The site on this Actinomycetes transcriptional regulator poses a problem of mixed chemistry. Its helices carry nonpolar side chains among amides and charged groups, so a binder has to cover the former without stranding the latter away from water or a hydrogen-bond partner.

Target sequence: MTTSGRPLKDILPNVIHSPIRLSILGVLNQVDQIYFSDLKGLIGVSDAELSRQLRVLEQDHIVAISKRRENRKSVTVVSLTEDGRSRFEDYLSELNTIVNGRL

Starting minibinder, 91 residues: QRISLFSVVKQAIAIIREEGGGEGVTEESIIELAKSEDAEEVARRAARLLRRRLKAKADEEDEDEEEIEELAEVFYILFKVFLPLIKYLLQ

Predicted complex (target, then binder):
């Protein structure tokens, strides 16, 4: 039904137009946090590309990026913000509703 | 209750199996599929079949073919990333 409120792209418009960002959000939704290196391997992009995409999501307050020291090395950890998780789960809810045919 | 990527994936598998509601989709079958080299091909097939099912319904109610194509693409992306993610979480 086209009048259920919003098209999918209006809920998270910048995310919908980017397969990479959607993949990132899918991973982050399933974990509390993840190392940048692991996220890169799962998404299958370069360091530079992942950094660029995460910066976009961080500017929209969807993800949080933390630098930590572990075993005398700097590591980067990524997670969804509370707002980012809520917004992505709203998107998944709309997706699920449409696919289930609840109209 | 939280909607998860897992529920989206279960619907994809139900579509592939041409089952009425995905009742035979279990966590073990999803894990076994995630270990398969065919996961990306399965994701492409699921998206194609979902697109077809949604188009059949749109013909009855009056279209939004652009939204249907976008939905199928989103579904493909989410399903494709979910399978390697399952392998990662099981380690």
């Amino acid at each position: 039904m086209t009048t259920s409120g919003r098209p999918l792209k209006d809920i998270l418009p910048n995310v919908i137009h980017s397969p990479i960002r959607l993949s990132i959000l899918g991973v982050l939704n399933q974990v509390d946090q993840i190392y940048f290196s692991d996220l890169k391997g799962l998404i299958g992009v370069s360091d530079a590309e992942l950094s660029r995409q995460l910066r976009v999501l961080e500017q929209d307050h969807i993800v949080a990026i933390s630098k930590r020291r572990e075993n005398r090395k700097s590591v980067t950890v990524v997670s969804l913000t509370e707002d980012g998780r809520s917004r992505f789960e709203d998107y998944l809810s709309e997706l699920n509703t449409i696919v289930n045919g609840r109209l | 209750q939280r909607i998860s990527l897992f529920s989206v994936v279960k619907q994809a598998i139900a579509i592939i199996r041409e089952e009425g509601g995905g009742e035979g989709v279990t966590e073990e079958s999803i894990i076994e599929l995630a270990k398969s080299e065919d996961a990306e091909e399965v994701a492409r097939r699921a998206a194609r079949l979902l697109r077809r099912r949604l188009k059949a319904k749109a013909d009855e109610e009056d279209e939004d073919e652009e939204e249907i194509e976008e939905l199928a693409e989103v579904f493909y992306i989410l399903f494709k990333v979910f399978l390697p993610l399952i392998k990662y979480l099981l380690q």

All structures and outcomes here come from computed predictions, not from measured binding. Replacements are always in the binder, and each round begins from the working design, the best so far.

## Round 1

R2->F, S4->L and V8->I alter the N-terminal region. Binder R2 grazes target E89, S4 grazes N29, Q30 and L92, and V8 rests on L92 and L95. Predicted binding is about unchanged, so the starting design stays. F2 meets target Q30, L4 covers L92 and S93, and I8 touches L95 and N96. Binder I3 loses target L92 and S93, suggesting that contacts are mostly traded.

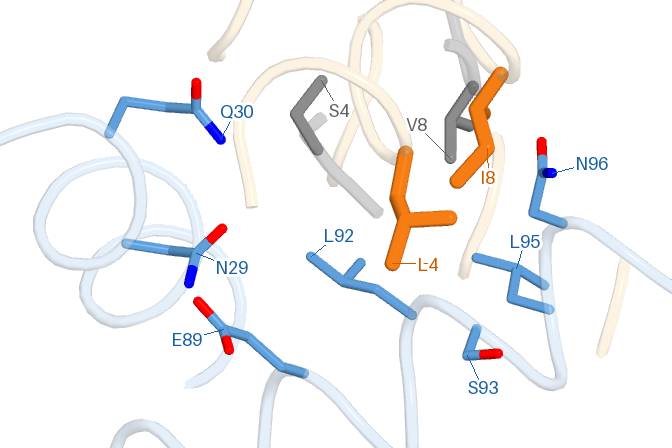
S4->L and V8->I, with old side chains gray, new ones orange, and target residues including L92, S93 and N96 blue. Each close-up shows one of several predicted models, with close polar atoms joined by dashes; the discussion ignores those that don't recur across predictions.

## Round 2

L71->D changes a leucine lying against target L8 and I98, and P84->W a proline that brushes L42. The variant is far less likely to bind, by the model, and cannot be placed reliably. Burying a carboxylate among nonpolar groups is a plausible cost, though the tryptophan may contribute.

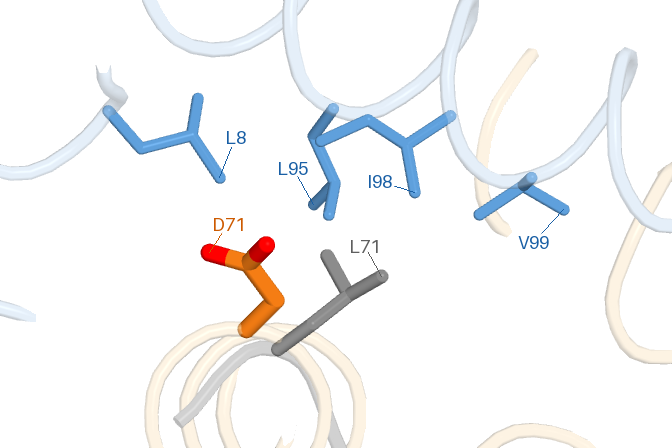
L71->D beside target L8, L95, I98 and V99.

## Round 3

L71->M revisits the contact with target L8 and I98, while V74->Y replaces a valine on L22 and L95. The pair is expected to hurt greatly. No dependable complex emerges, perhaps because tyrosine is too large here or methionine fits less well than leucine.

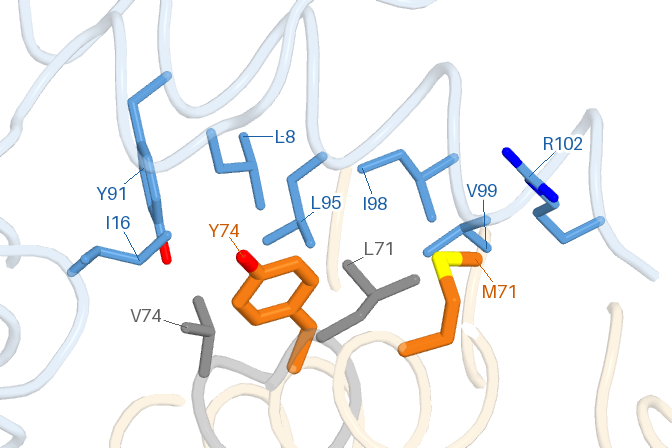
V74->Y and L71->M near target L8, Y91, L95 and I98.

## Round 4

L71->W, I77->W and L85->M span binder helix 4, where L71 touches target L8 and I98, I77 touches P19 and L22, and L85 touches V27 and Q30. The model finds binding much less likely and leaves the geometry unresolved. Two bulky indoles may hold the helix off the target.

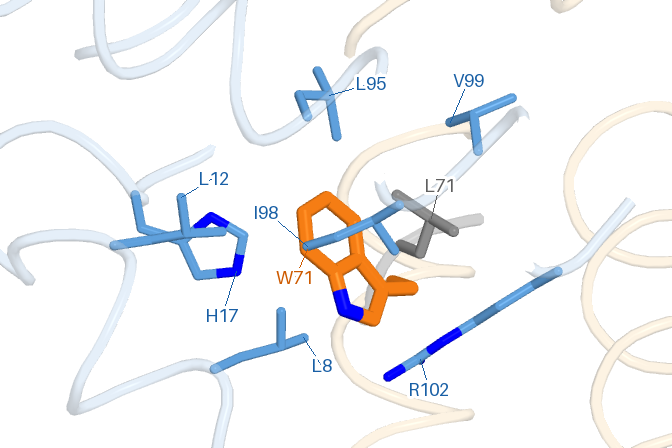
L71->W with target L8, L12, H17 and I98.

## Round 5

S4->L and V8->I, both near target L92, return with Q11->N, which shortens an amide hydrogen-bonded to target N100. The set is expected neither to help nor to hurt, and is dropped. Binder N11 bonds to target N96 and N100 and touches L103, but I3 again loses its contacts, possibly cancelling the gain.

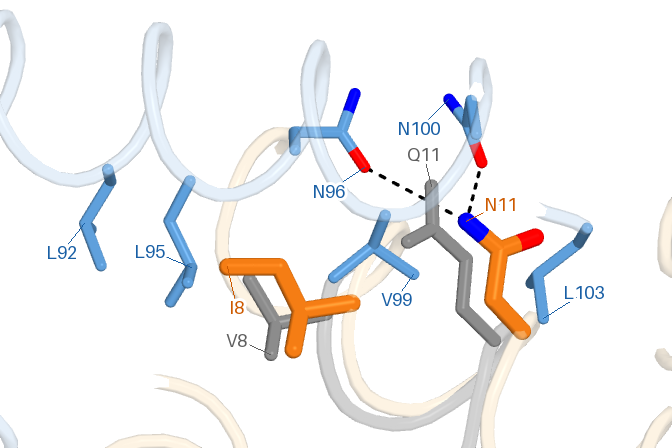
Q11->N and V8->I facing target L95, N96, N100 and L103.

## Round 6

S4->E, L78->F and L89->Y come together. Binder L78 sits on target L22, while S4 skims N29, Q30 and L92, and L89 skims Q30 and V31. Binding becomes far less likely in the model. Without a trustworthy structure, crowding by the new rings and a misplaced charge both remain conjecture.

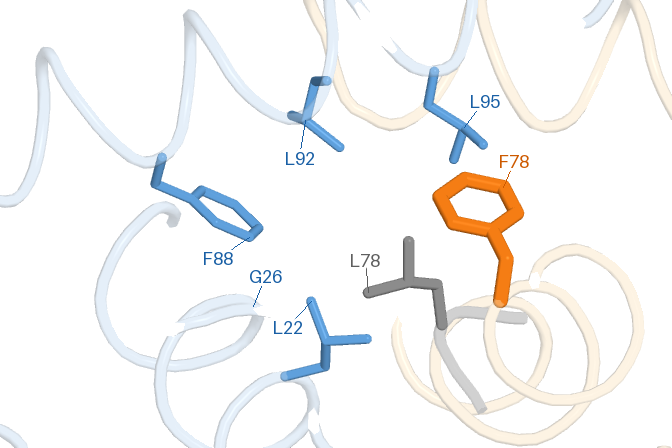
L78->F among target L22, F88, L92 and L95.

## Round 7

Q11->W replaces the amide bonded to target N100, and E67->L a glutamate at the fringe of P7 and L8. These are expected to help, and both enter the working design. W11 lies across target N96, V99 and N100, L67 meets L8 and R102, and binder E70 gains a hydrogen bond to the target L8 backbone. Greater nonpolar burial probably contributes, though neither replacement is isolated.

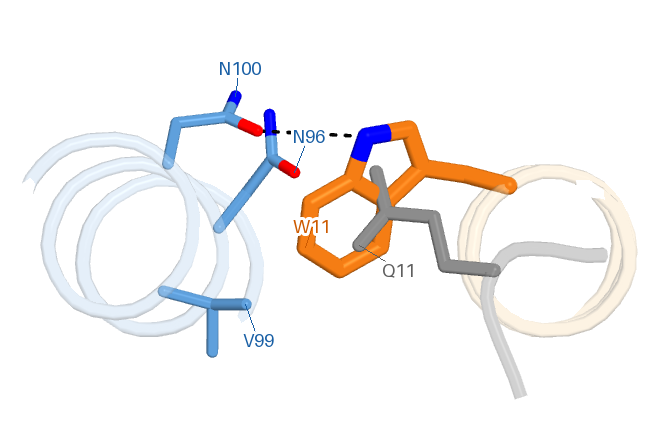
Q11->W beside target N96, V99 and N100.

## Round 8

Y88->Q removes a ring that contacts target I34, D38 and L42 and hydrogen-bonds to D38; L89->M changes a marginal contact with V31. By the model, the result is much less likely to bind. Q88 only grazes target L42, and M89 has no stable partner. Loss of the tyrosine plausibly unmoors this end of helix 4.

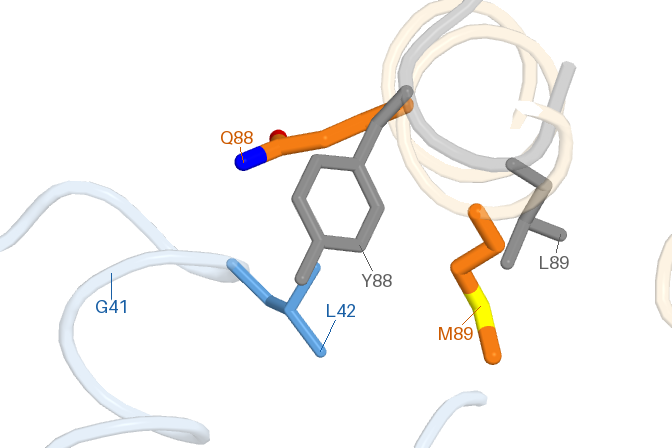
Y88->Q and L89->M near target G41 and L42, with the old binder overlaid on the new pose.

## Round 9

The replacements are I3->F, F75->Y and P84->A. Binder I3 rests on target L92 and S93, F75 rests on L95 and V99, and P84 brushes L42. The variant is more likely to bind, by the model, and becomes the working design. F3 additionally reaches target N96, while Y75 and A84 keep the same partners. The wider coverage may matter, as may removing proline from a helix.

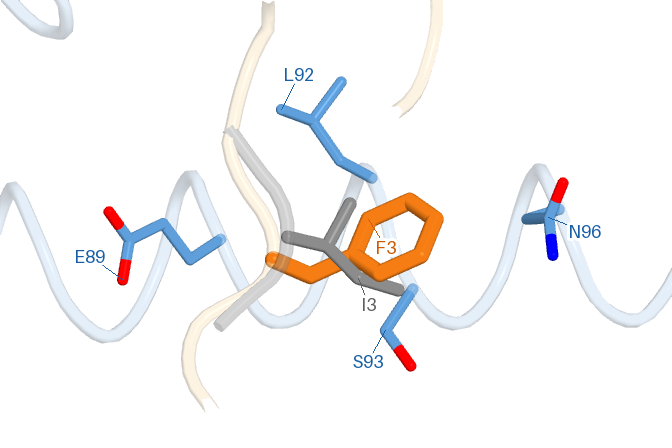
I3->F with target E89, L92, S93 and N96.

## Round 10

V74->I enlarges the side chain on target L22 and L95, and Y88->F deletes the hydroxyl bonded to D38. Modelled binding is about as likely as before, and neither is kept. I74 adds target H17, whereas F88 stays on D38 and L42 but loses I34 and the hydrogen bond. Taken with round 8, this suggests that the ring matters more than its hydroxyl.

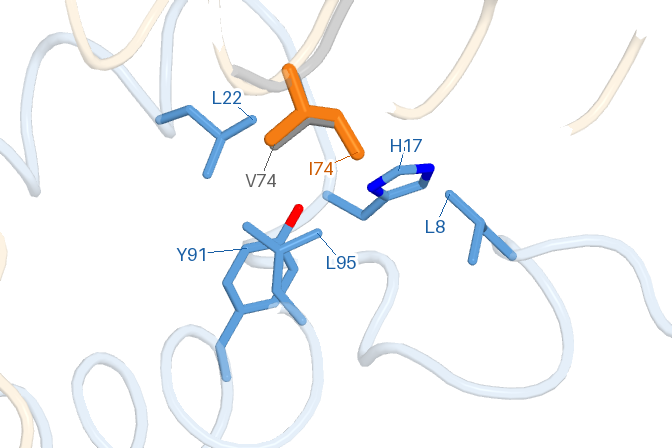
V74->I near target H17, L22 and L95.

## Round 11

F6->M changes a light contact with target Q30, and E70->W a glutamate that touches P7 and L8 and bonds to the L8 backbone. Together they are expected to hurt. M6 remains peripheral, and W70 contacts target L8, L12, Y91 and L95. The added packing may not repay the lost hydrogen bond.

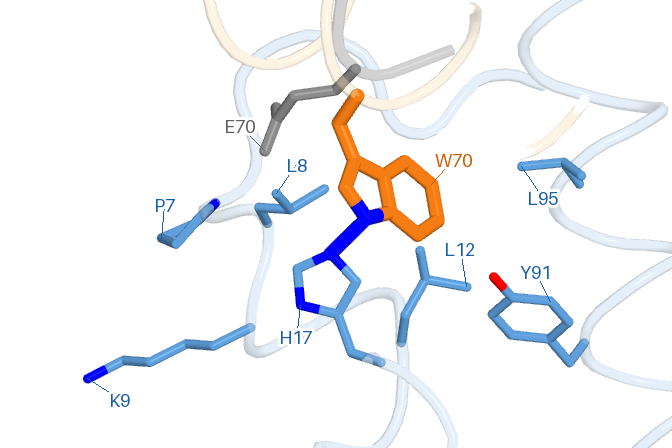
E70->W among target P7, L8, L12, Y91 and L95.

## Round 12

F3->Y adds a hydroxyl to the ring on target L92, S93 and N96, and L78->Y replaces a leucine now touching L92. The predicted chance of binding falls sharply. Y3 keeps its partners, and Y78 reaches target L22, F88, Y91, L92 and L95. These contacts do not explain the drop, though crowding or a buried hydroxyl could.

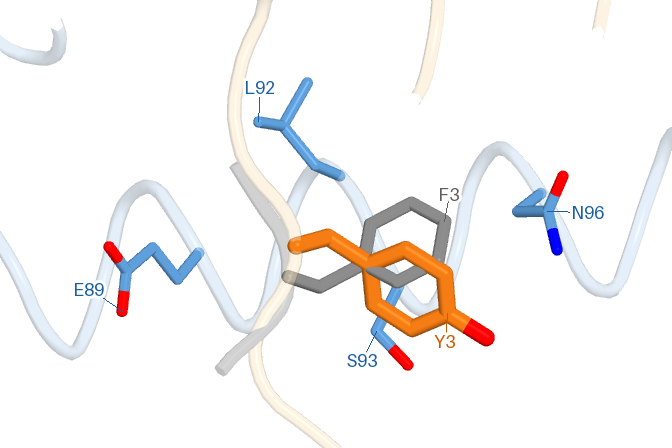
F3->Y beside target L92, S93 and N96.

## Round 13

L54->A trims a side chain on target L103, while E70->K reverses the charge beside P7 and the L8 backbone. This is expected to hurt severely. A54 has no lasting contact, and K70 touches target L8 without the hydrogen bond. Lysine cannot accept a bond from a backbone NH, which may compound the lost packing.

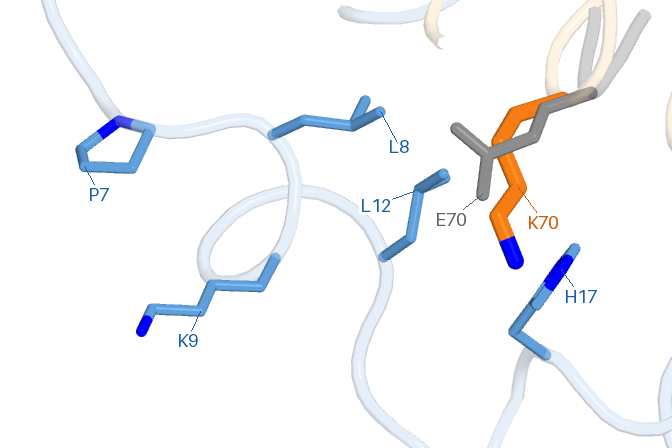
E70->K near target P7, L8 and K9.

## Round 14

L54->A, next to target L103, is joined by D64->V and L67->E. Binder D64 forms a salt bridge with target R102, and L67 contacts L8 and R102. The model makes binding far less likely. A54 still touches target L103, V64 disengages, and E67 lies against M1, T2 and L8. Losing the salt bridge and the leucine's nonpolar cover may both be costly.

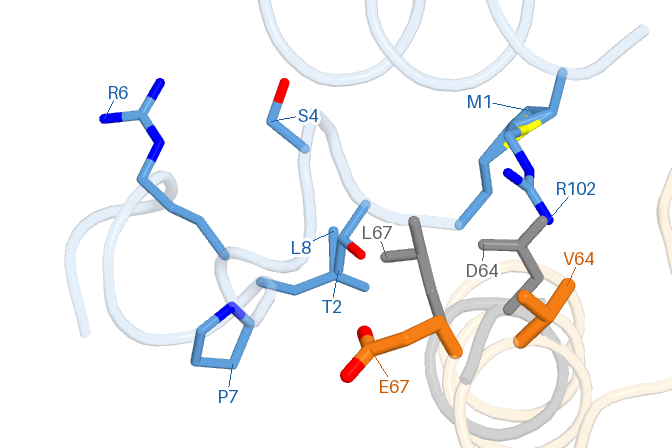
L67->E and D64->V with target M1, T2, L8 and R102.

## Round 15

E70->W again replaces the partner of the target L8 backbone, and Y75->W enlarges the ring on L95 and V99. The combination is expected to hurt greatly. W70 now touches only target H17, and W75 only L95. Binder L71 also loses target I98, hinting that the large rings unseat the helix.

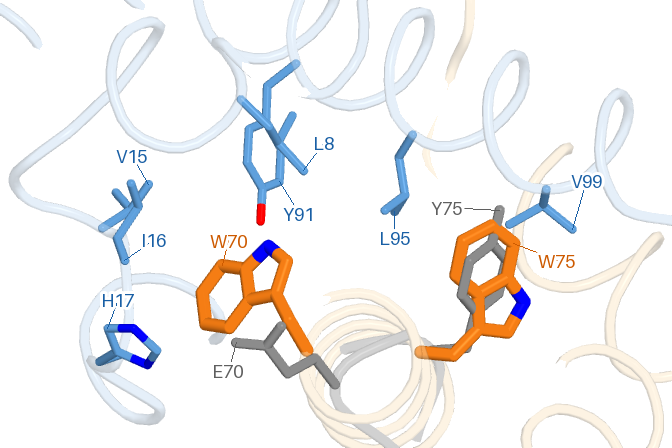
E70->W and Y75->W near target L8, H17, L95 and V99.

## Round 16

K57->I and L78->V change residues touching target L103 and L92, respectively. The design is less likely to bind, by the model. I57 retains target L103, but V78 makes no consistent contact, probably because valine is too short.

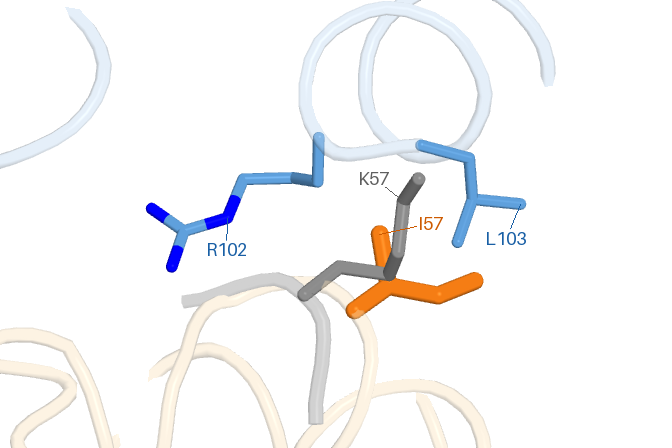
K57->I beside target R102 and L103.

## Round 17

S4->T alters a serine loosely adjoining target N29, Q30, E89 and L92, and W11->N a tryptophan now lying on V99, N100 and L103. The pair is expected to help and is carried forward. T4 and the backbones of binder L5 and F6 hydrogen-bond to target Q30, while N11 bonds to N96 and N100. Because N11 brings no net gain in round 5, the network around Q30 may be the difference, although other residues differ too.

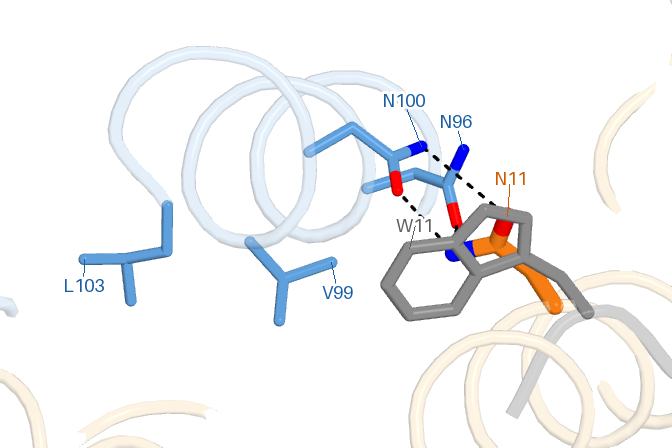
W11->N facing target N96, V99, N100 and L103.

## The resulting design

The best design, from round 17, carries I3->F, S4->T, Q11->N, E67->L, F75->Y and P84->A. By the model, it is far more likely to bind than the starting design.

Final sequence: QRFTLFSVVKNAIAIIREEGGGEGVTEESIIELAKSEDAEEVARRAARLLRRRLKAKADEEDEDEELIEELAEVYYILFKVFLALIKYLLQ

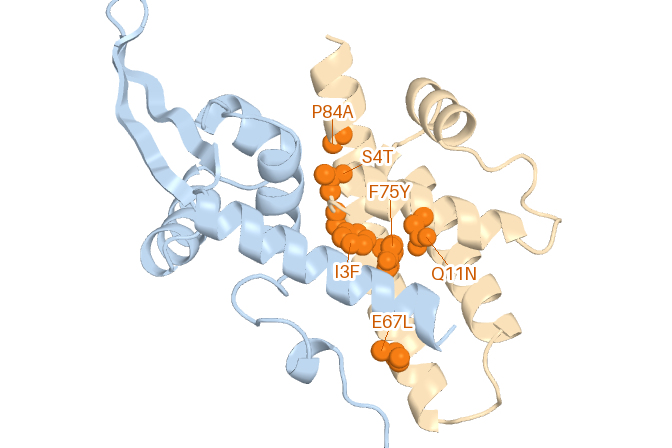
The final complex, with the target pale blue, the binder pale orange, and side chains that differ from the start as orange spheres.

The predictions favor a helix of moderately sized aliphatic residues. Binder L67 and L71 cover target L8 and I98, V74 meets L95, and I77, L78, V81 and L85 follow the target helix from P19 to Q30. Aromatic rings suit binder position 3, over target L92, S93 and N96; position 75, over L95 and V99; and position 88, over D38 and L42.

Around this core, the favored design matches polar groups: binder T4 with target Q30, N11 with N96 and N100, D64 with R102, and E70 with the L8 backbone. Disfavored variants put charge at binder position 71, add rings at 70, 71, 74, 77 or 78, shorten L54 or L78, or remove the acids at 64 and 70 or the ring at 88. Because every round combines replacements, these individual preferences remain inferences.